The target was the anti-sigma F factor antagonist from Bacillota.

Target sequence: MILKTERQGANLIVFIDGELDLETAPLFKETIEKKLNQYESVRHLILDLEKVSFIDSSGLGAILGRYKRLSGQGGKISAIKVSQPVKRIFELSGLLKVVKIYENRQQALDNK

Starting minibinder sequence: PSGAELKRMAEVAAEIKILIKKLKKRLAKSLKKVKIMKDKEKKFLLKVIISIAKKLIAAYPNVKKMNLQDRQTFKRLIAANIYFMKVLFG

Backbone model:
Amino acid sequence: MILKTERQGANLIVFIDGELDLETAPLFKETIEKKLNQYESVRHLILDLEKVSFIDSSGLGAILGRYKRLSGQGGKISAIKVSQPVKRIFELSGLLKVVKIYENRQQALDNK
Amino acid sequence: PSGAELKRMAEVAAEIKILIKKLKKRLAKSLKKVKIMKDKEKKFLLKVIISIAKKLIAAYPNVKKMNLQDRQTFKRLIAANIYFMKVLFG
């Protein structure tokens, strides 16, 4: 799994290449926690899922853990470029209640 | 769908039925364990996994309406949920 990050004001965009699962969830958590500690003004975590084909329950748990931290600070999580299989995972797991899906970066940045 | 695809869809549905039964058994064990957990972070994570397990069980009656790809995705989610509960929380 490869992670890249980009900060744009109060938005932290995370590019994920690979599956988010038991083996990769710790790196995902650690990377985002470091950035949130470094940039205390971040309120919106945007997950770019273009190169993600599957997320298991450990990956879903890692996403929800970041949601819990951000929501405690008045923040939110969005996802962009979500494939149909991953969208189905969010639907079946109930994650759509806490993660908003947008078509692209600009829509997520506009908070639509 | 082709006859081969229909046969594969039925096979995956049968596998899902087995996994749902196993998930229900693991869920009952995890519900007991979560009540006595003292580690707040581990307890939160187990509660999330339990919540996901309940939603997967609730979605099971709709498996007959799923195409092959959705059935395979559903199967992988169930198997991973069972594995997570078993490996991390015993």
């Amino acid at each position: 799994m490869i992670l890249k990050t980009e900060r744009q004001g109060a938005n932290l965009i995370v590019f994920i290449d690979g599956e988010l699962d038991l083996e990769t969830a710790p790196l995902f958590k650690e990377t985002i926690e470091k950035k949130l500690n470094q940039y205390e003004s971040v309120r919106h975590l945007i997950l770019d899922l273009e190169k993600v084909s599957f997320i298991d329950s450990s990956g879903l748990g890692a996403i929800l853990g970041r949601y819990k931290r951000l929501s405690g600070q008045g923040g939110k999580i969005s996802a962009i470029k979500v494939s149909q299989p991953v969208k189905r995972i969010f639907e079946l797991s109930g994650l759509l209640k806490v993660v908003k899906i947008y078509e692209n970066r600009q829509q997520a940045l506009d908070n639509k | 769908p082709s006859g081969a695809e229909l046969k594969r869809m039925a096979e995956v549905a049968a596998e899902i039925k087995i996994l749902i039964k196993k998930l229900k058994k693991r869920l009952a064990k995890s519900l007991k364990k979560v009540k006595i957990m003292k580690d707040k972070e581990k307890k939160f994570l187990l509660k999330v996994i339990i919540s996901i397990a309940k939603k997967l069980i609730a979605a099971y009656p709709n498996v007959k309406k799923m195409n092959l790809q959705d059935r395979q995705t559903f199967k992988r989610l169930i198997a991973a949920n069972i594995y997570f509960m078993k490996v991390l929380f015993g």

All the structures and outcomes here were predicted by computer, and none was measured in an experiment.

The first variant put leucine in place of the binder's Ile52 and tryptophan in place of its Ala59, both in helix 2. The starting design, our baseline, could not be placed reliably on the target, so the old residues' contacts were unknown. Computed binding went down. The variant's position was uncertain too, and neither mutation could be singled out.

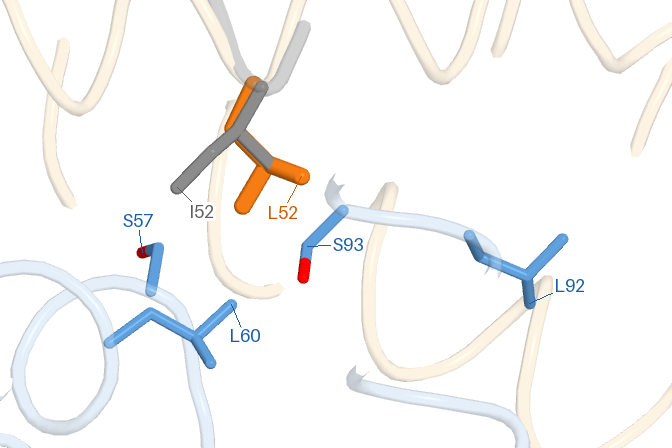
Leucine (orange) in place of the binder's Ile52 (gray), with target residues Ser57, Leu60, Leu92 and Ser93 in blue. Throughout, dashed lines are the polar contacts of just the one model drawn; the text goes by what most predictions agree on, which may be fewer bonds.

Next came phenylalanine in place of Thr73, in the binder's helix 3. Predicted binding was weaker than the baseline's, with no trustworthy structure to say why.

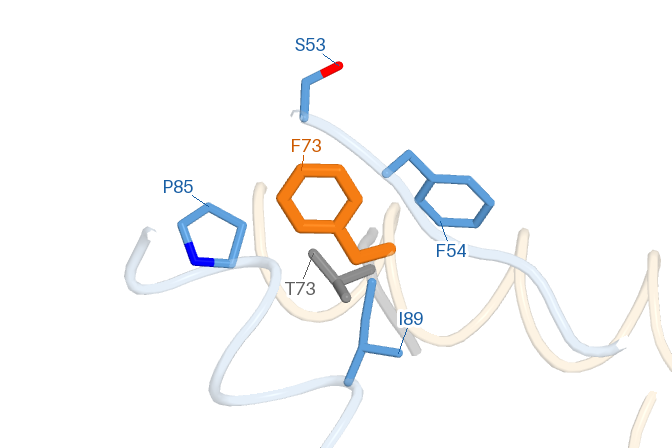
Phenylalanine in place of binder Thr73, with target Phe54, Pro85 and Ile89.

On the same helix, arginine went in place of Ala80. Computed binding fell, and the binder's placement stayed unresolved.

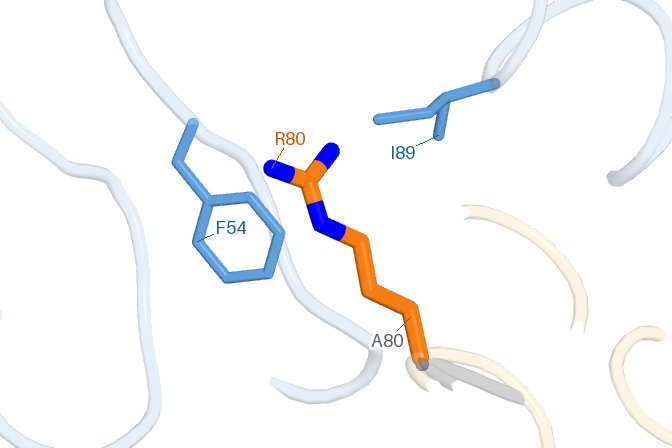
Arginine in place of binder Ala80, the old binder overlaid on the new pose, with target Phe54 and Ile89.

Isoleucine in place of the binder's Leu77 moved a side-chain branch closer to the backbone of helix 3. Predicted binding weakened, and no dependable contacts explained it.

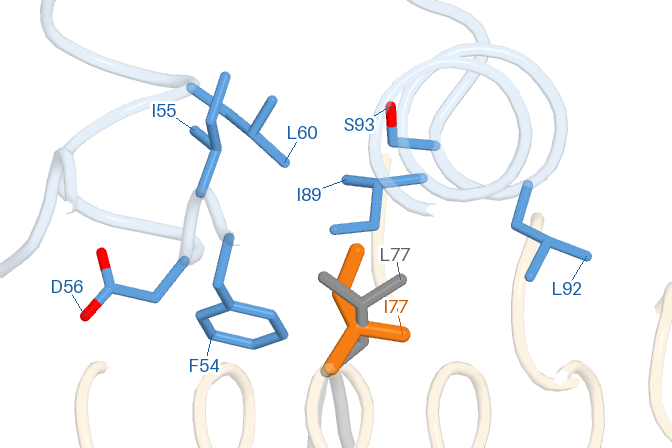
Isoleucine in place of binder Leu77, with target Phe54, Asp56, Ile89 and Leu92.

Aspartate in place of the binder's Thr73 introduced a negative charge. Computed binding went down, though the complex was too uncertain to blame the charge.

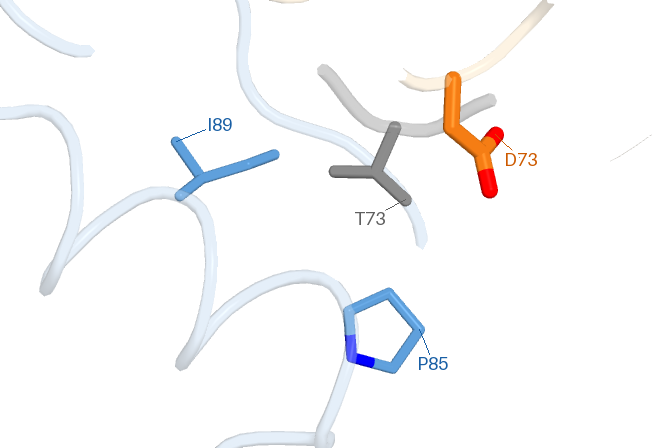
Aspartate in place of binder Thr73, with target Pro85 and Ile89.

Another variant combined valine in place of Met66, in a binder loop, with lysine in place of Arg76, in helix 3. Predicted binding was weaker, for reasons the unsettled model could not reveal. The starting design remained the baseline.

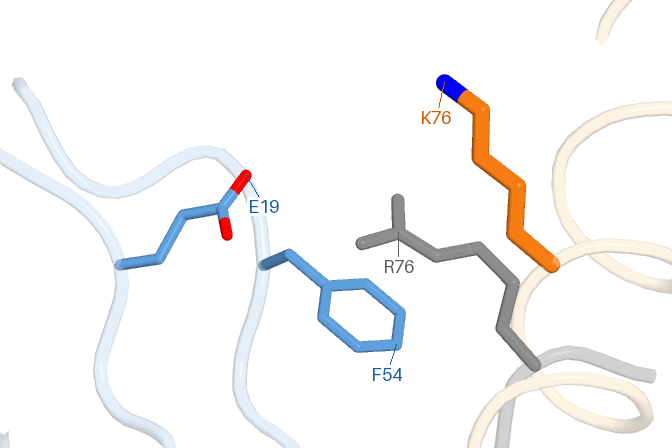
Lysine in place of binder Arg76, with target Glu19 and Phe54.

Tyrosine in place of Phe84 added a hydroxyl to a ring on the binder's helix 3. Computed binding went up sharply, and the binder now had a well-defined position. Tyr84 lay against the target's Leu22, Asp56 and Ser58, hydrogen bonding to Asp56 and to the backbone of Leu22. The hydroxyl probably helped anchor the bulky ring among these polar groups. This variant became the baseline.

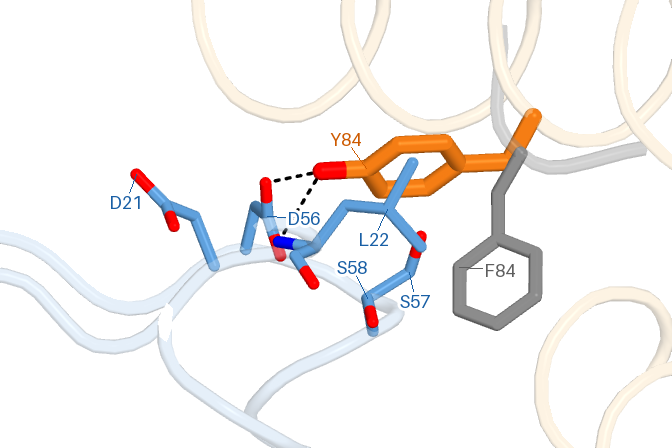
Tyrosine in place of binder Phe84, with target Leu22, Asp56 and Ser58.

In the binder's helix 2, alanine went in place of Val48, which rested on the target's Gly61 and Leu64. Predicted binding was much weaker. Alanine hardly reached either residue, suggesting that valine's extra carbons were needed to fill the space against this target helix.

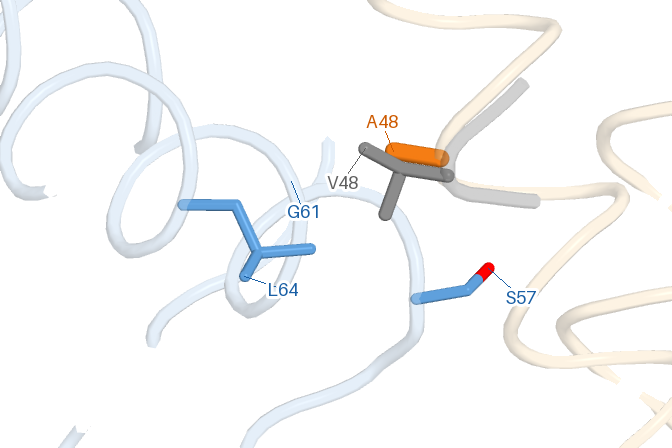
Alanine in place of binder Val48, with target Gly61 and Leu64.

Methionine was then tried in place of the binder's Thr73, which sat against target Ile89. Computed binding dropped steeply. Methionine still met Ile89, but binder Leu77 traded target Asp56 for Phe54, while binder Ile52 and Phe74 lost target Ser93 and Leu92, respectively. The longer side chain may have shifted the binder out of its close fit.

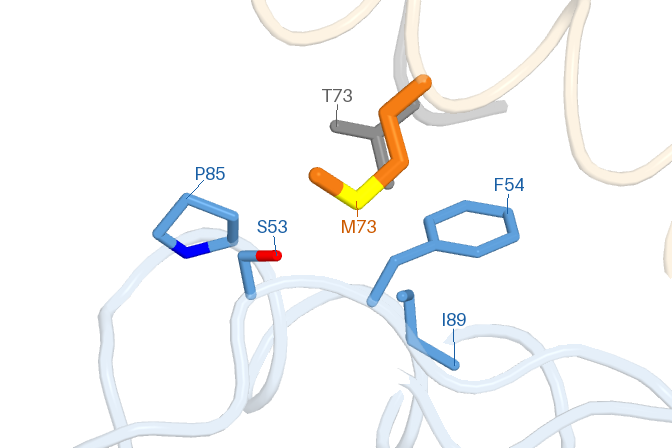
Methionine in place of binder Thr73, with target Phe54, Pro85 and Ile89.

Leucine went in place of the binder's Asn81, a helix 3 residue that only grazed target Ser57. Predicted binding was far weaker, and the binder no longer docked reliably. So light a contact did not explain the loss, although a nonpolar group might have suited that polar neighbourhood poorly.

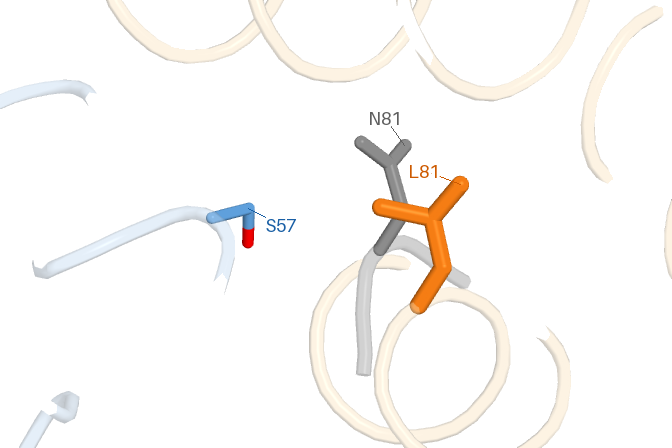
Leucine in place of binder Asn81, with target Ser57.

Phenylalanine in place of binder Thr73 returned, now on the baseline carrying Tyr84, where threonine contacted target Ile89. Computed binding went down a long way, and the defined arrangement disappeared. Together with methionine, this suggested little room for a large side chain there.

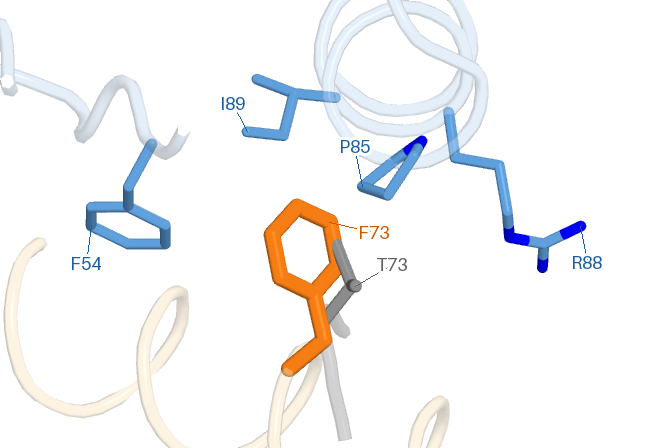
Phenylalanine in place of binder Thr73, with target Pro85, Arg88 and Ile89.

The next variant had arginine in place of binder Met66 and valine in place of binder Leu77. The methionine had brushed the target's Arg88 and Leu92, and the leucine had pressed against its Asp56 and Ile89. Predicted binding was much weaker, and the placement became uncertain. Valine may have been too short, or the new arginine repelled by target Arg88, but the paired mutations could not be separated.

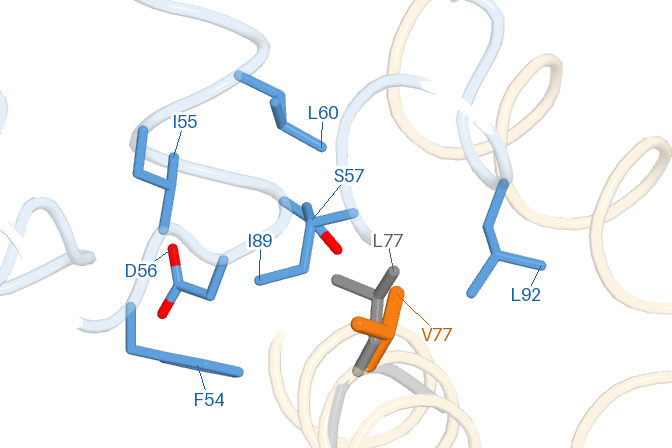
Valine in place of binder Leu77, with target Asp56, Ile89 and Leu92.

Tryptophan in place of binder Phe44, in helix 2, was paired with arginine in place of binder Ala80. The phenylalanine had covered the target's Leu64, Gly65 and Lys68, and the alanine had touched its Asp56. Computed binding went up. Trp44 lay across target Gly61, Leu64 and Gly65, while binder Val48 lost its contact with Gly61. Arg80 leaned on target Phe54 and Asp56, forming a salt bridge with the latter.

A broad ring plausibly suited the flat surface left by glycines, and arginine suited an acid beside an aromatic ring, but neither mutation could claim the gain alone. Arginine's earlier setback had come in a binder with no settled position. Both mutations joined the baseline.

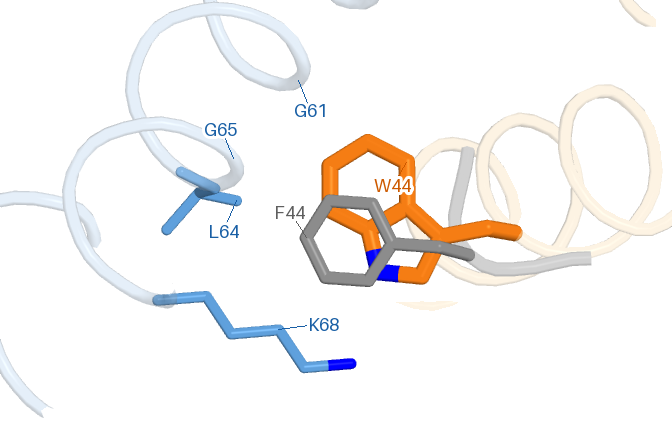
Tryptophan in place of binder Phe44, with target Gly61, Leu64, Gly65 and Lys68.

Asparagine went in place of the binder's Tyr84, which contacted target Leu22, Asp56 and Ser58 and hydrogen bonded to Asp56 and the Leu22 backbone. Predicted binding was stronger. Asn84 made hydrogen bonds to target Asp56, Ser57 and Ser58. Binder Ile49, Leu77 and Tyr83 gained contacts with target Ser57, Leu92 and Leu22, respectively, though binder Trp44 lost target Gly61. The smaller side chain perhaps let the helices settle closer, and it was carried forward.

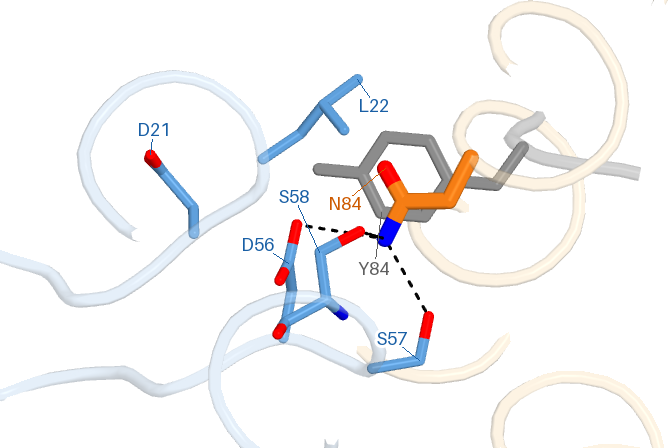
Asparagine in place of binder Tyr84, with target Leu22, Asp56, Ser57 and Ser58.

Then came histidine in place of binder Arg80, which lay along target Phe54 and formed the salt bridge to Asp56. Computed binding was about level. Histidine touched both residues and hydrogen bonded to Asp56, so the salt bridge seemed replaceable. Binder Asn81 took over Asn84's hydrogen bond to target Ser57, and binder Leu77 left target Phe54. The baseline kept arginine.

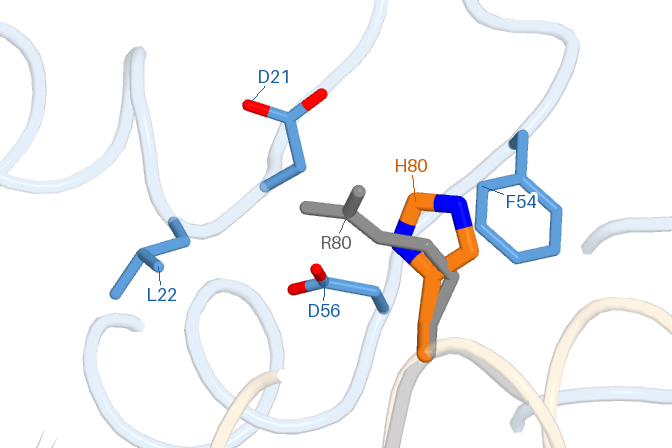
Histidine in place of binder Arg80, with target Phe54 and Asp56.

Glutamate was put in place of Asp70, in the binder's helix 3, where aspartate met target Arg88 in a salt bridge. Predicted binding was essentially unchanged. Glutamate only skimmed Arg88, implying that close pairing there added little, or that a nearby negative charge was enough. Aspartate stayed.

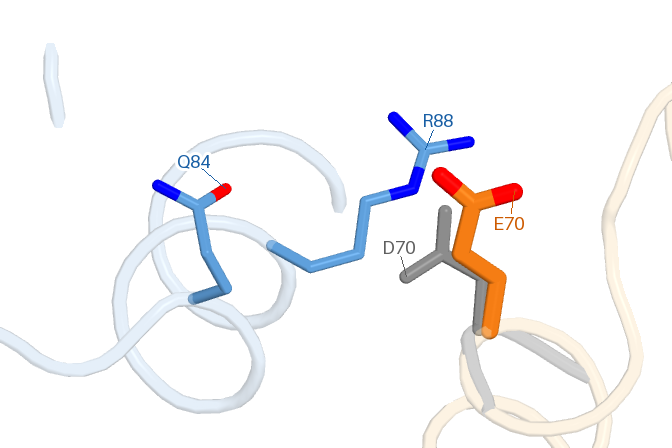
Glutamate in place of binder Asp70, with target Gln84 and Arg88.

Leucine in place of binder Met66 came with glutamine in place of binder Arg80. The methionine had lightly touched target Leu92, while the arginine engaged target Phe54 and Asp56. Computed binding fell sharply. Leu66 just reached target Arg88, and Gln80 stayed against Asp56 without the salt bridge or the Phe54 contact. Binder Leu77 and Tyr83 also lost target Leu92 and Leu22, respectively. Glutamine may have missed the packing and polar bond that arginine and histidine both supplied, though the loop mutation could have contributed.

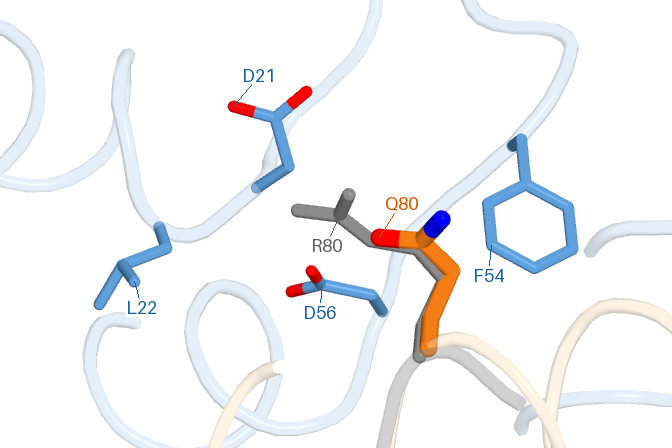
Glutamine in place of binder Arg80, with target Leu22, Phe54 and Asp56.

Glutamine in place of binder Leu45, in helix 2, was combined with leucine in place of binder Asn84. Leu45 had scarcely met target Gly61, whereas Asn84 hydrogen bonded to target Asp56, Ser57 and Ser58. Predicted binding held roughly steady, and the baseline stood. Gln45 made no lasting contact, while Leu84 nestled against target Leu22, Ser57 and Ser58. Binder Asn81 gained a hydrogen bond to target Ser57, but binder Val48, Ile49 and Leu77 lost target Leu64, Ser57 and Leu92, respectively. The gains and losses may have cancelled.

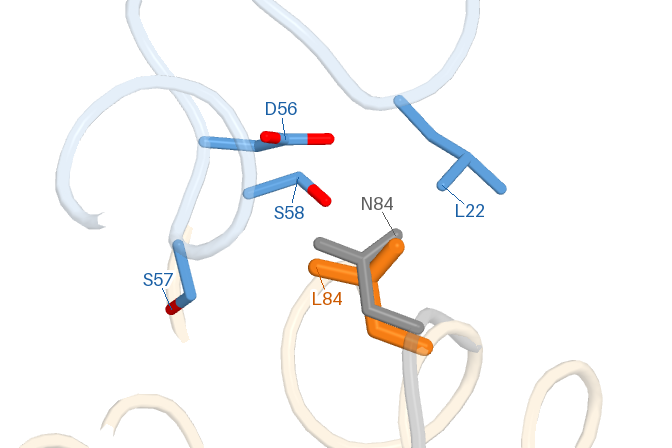
Leucine in place of binder Asn84, with target Leu22, Asp56, Ser57 and Ser58.

The best design overall carried tryptophan in place of Phe44, arginine in place of Ala80 and asparagine in place of Phe84. Its predicted binding was far stronger than the starting design's, with a confidently modelled interface.

Final sequence: PSGAELKRMAEVAAEIKILIKKLKKRLAKSLKKVKIMKDKEKKWLLKVIISIAKKLIAAYPNVKKMNLQDRQTFKRLIARNIYNMKVLFG

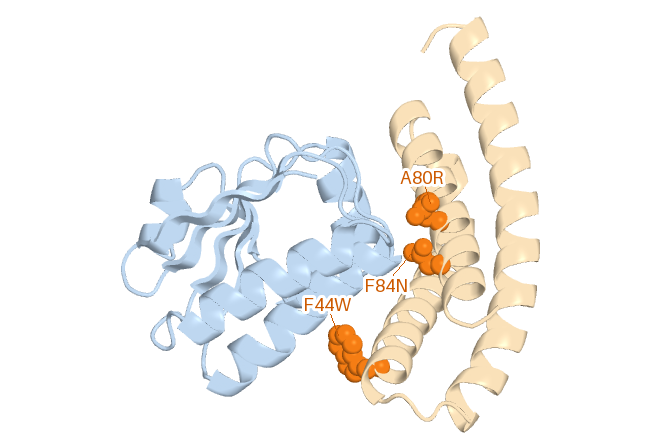
The final complex, with the target pale blue, the binder pale orange and side chains that differ from the start as orange spheres.

So what did this target want? On the binder's helix 2, the predictions favored nonpolar bulk against the target helix bearing Leu64 and Gly65: a large aromatic ring at position 44 and valine over alanine at 48. On helix 3, they favored a compact threonine at 73 and leucine at 77, both against target Ile89, and keeping asparagine at 81.

Around target Asp56, they favored arginine or histidine at binder position 80, able to bond to the acid while resting on target Phe54. At binder position 84, asparagine did better than tyrosine, and tyrosine far better than phenylalanine. Leucine kept pace with asparagine in a paired variant, so fit may have mattered as much as hydrogen bonding. Binder position 70 accepted either acidic residue.

The predictions argued against bulk or aspartate at binder position 73, shrinking 48, and leucine at 81. They also disfavored isoleucine at 77 in the starting design, while valine at 77, glutamine at 80 and replacements of Met66 were suspect only from paired mutations.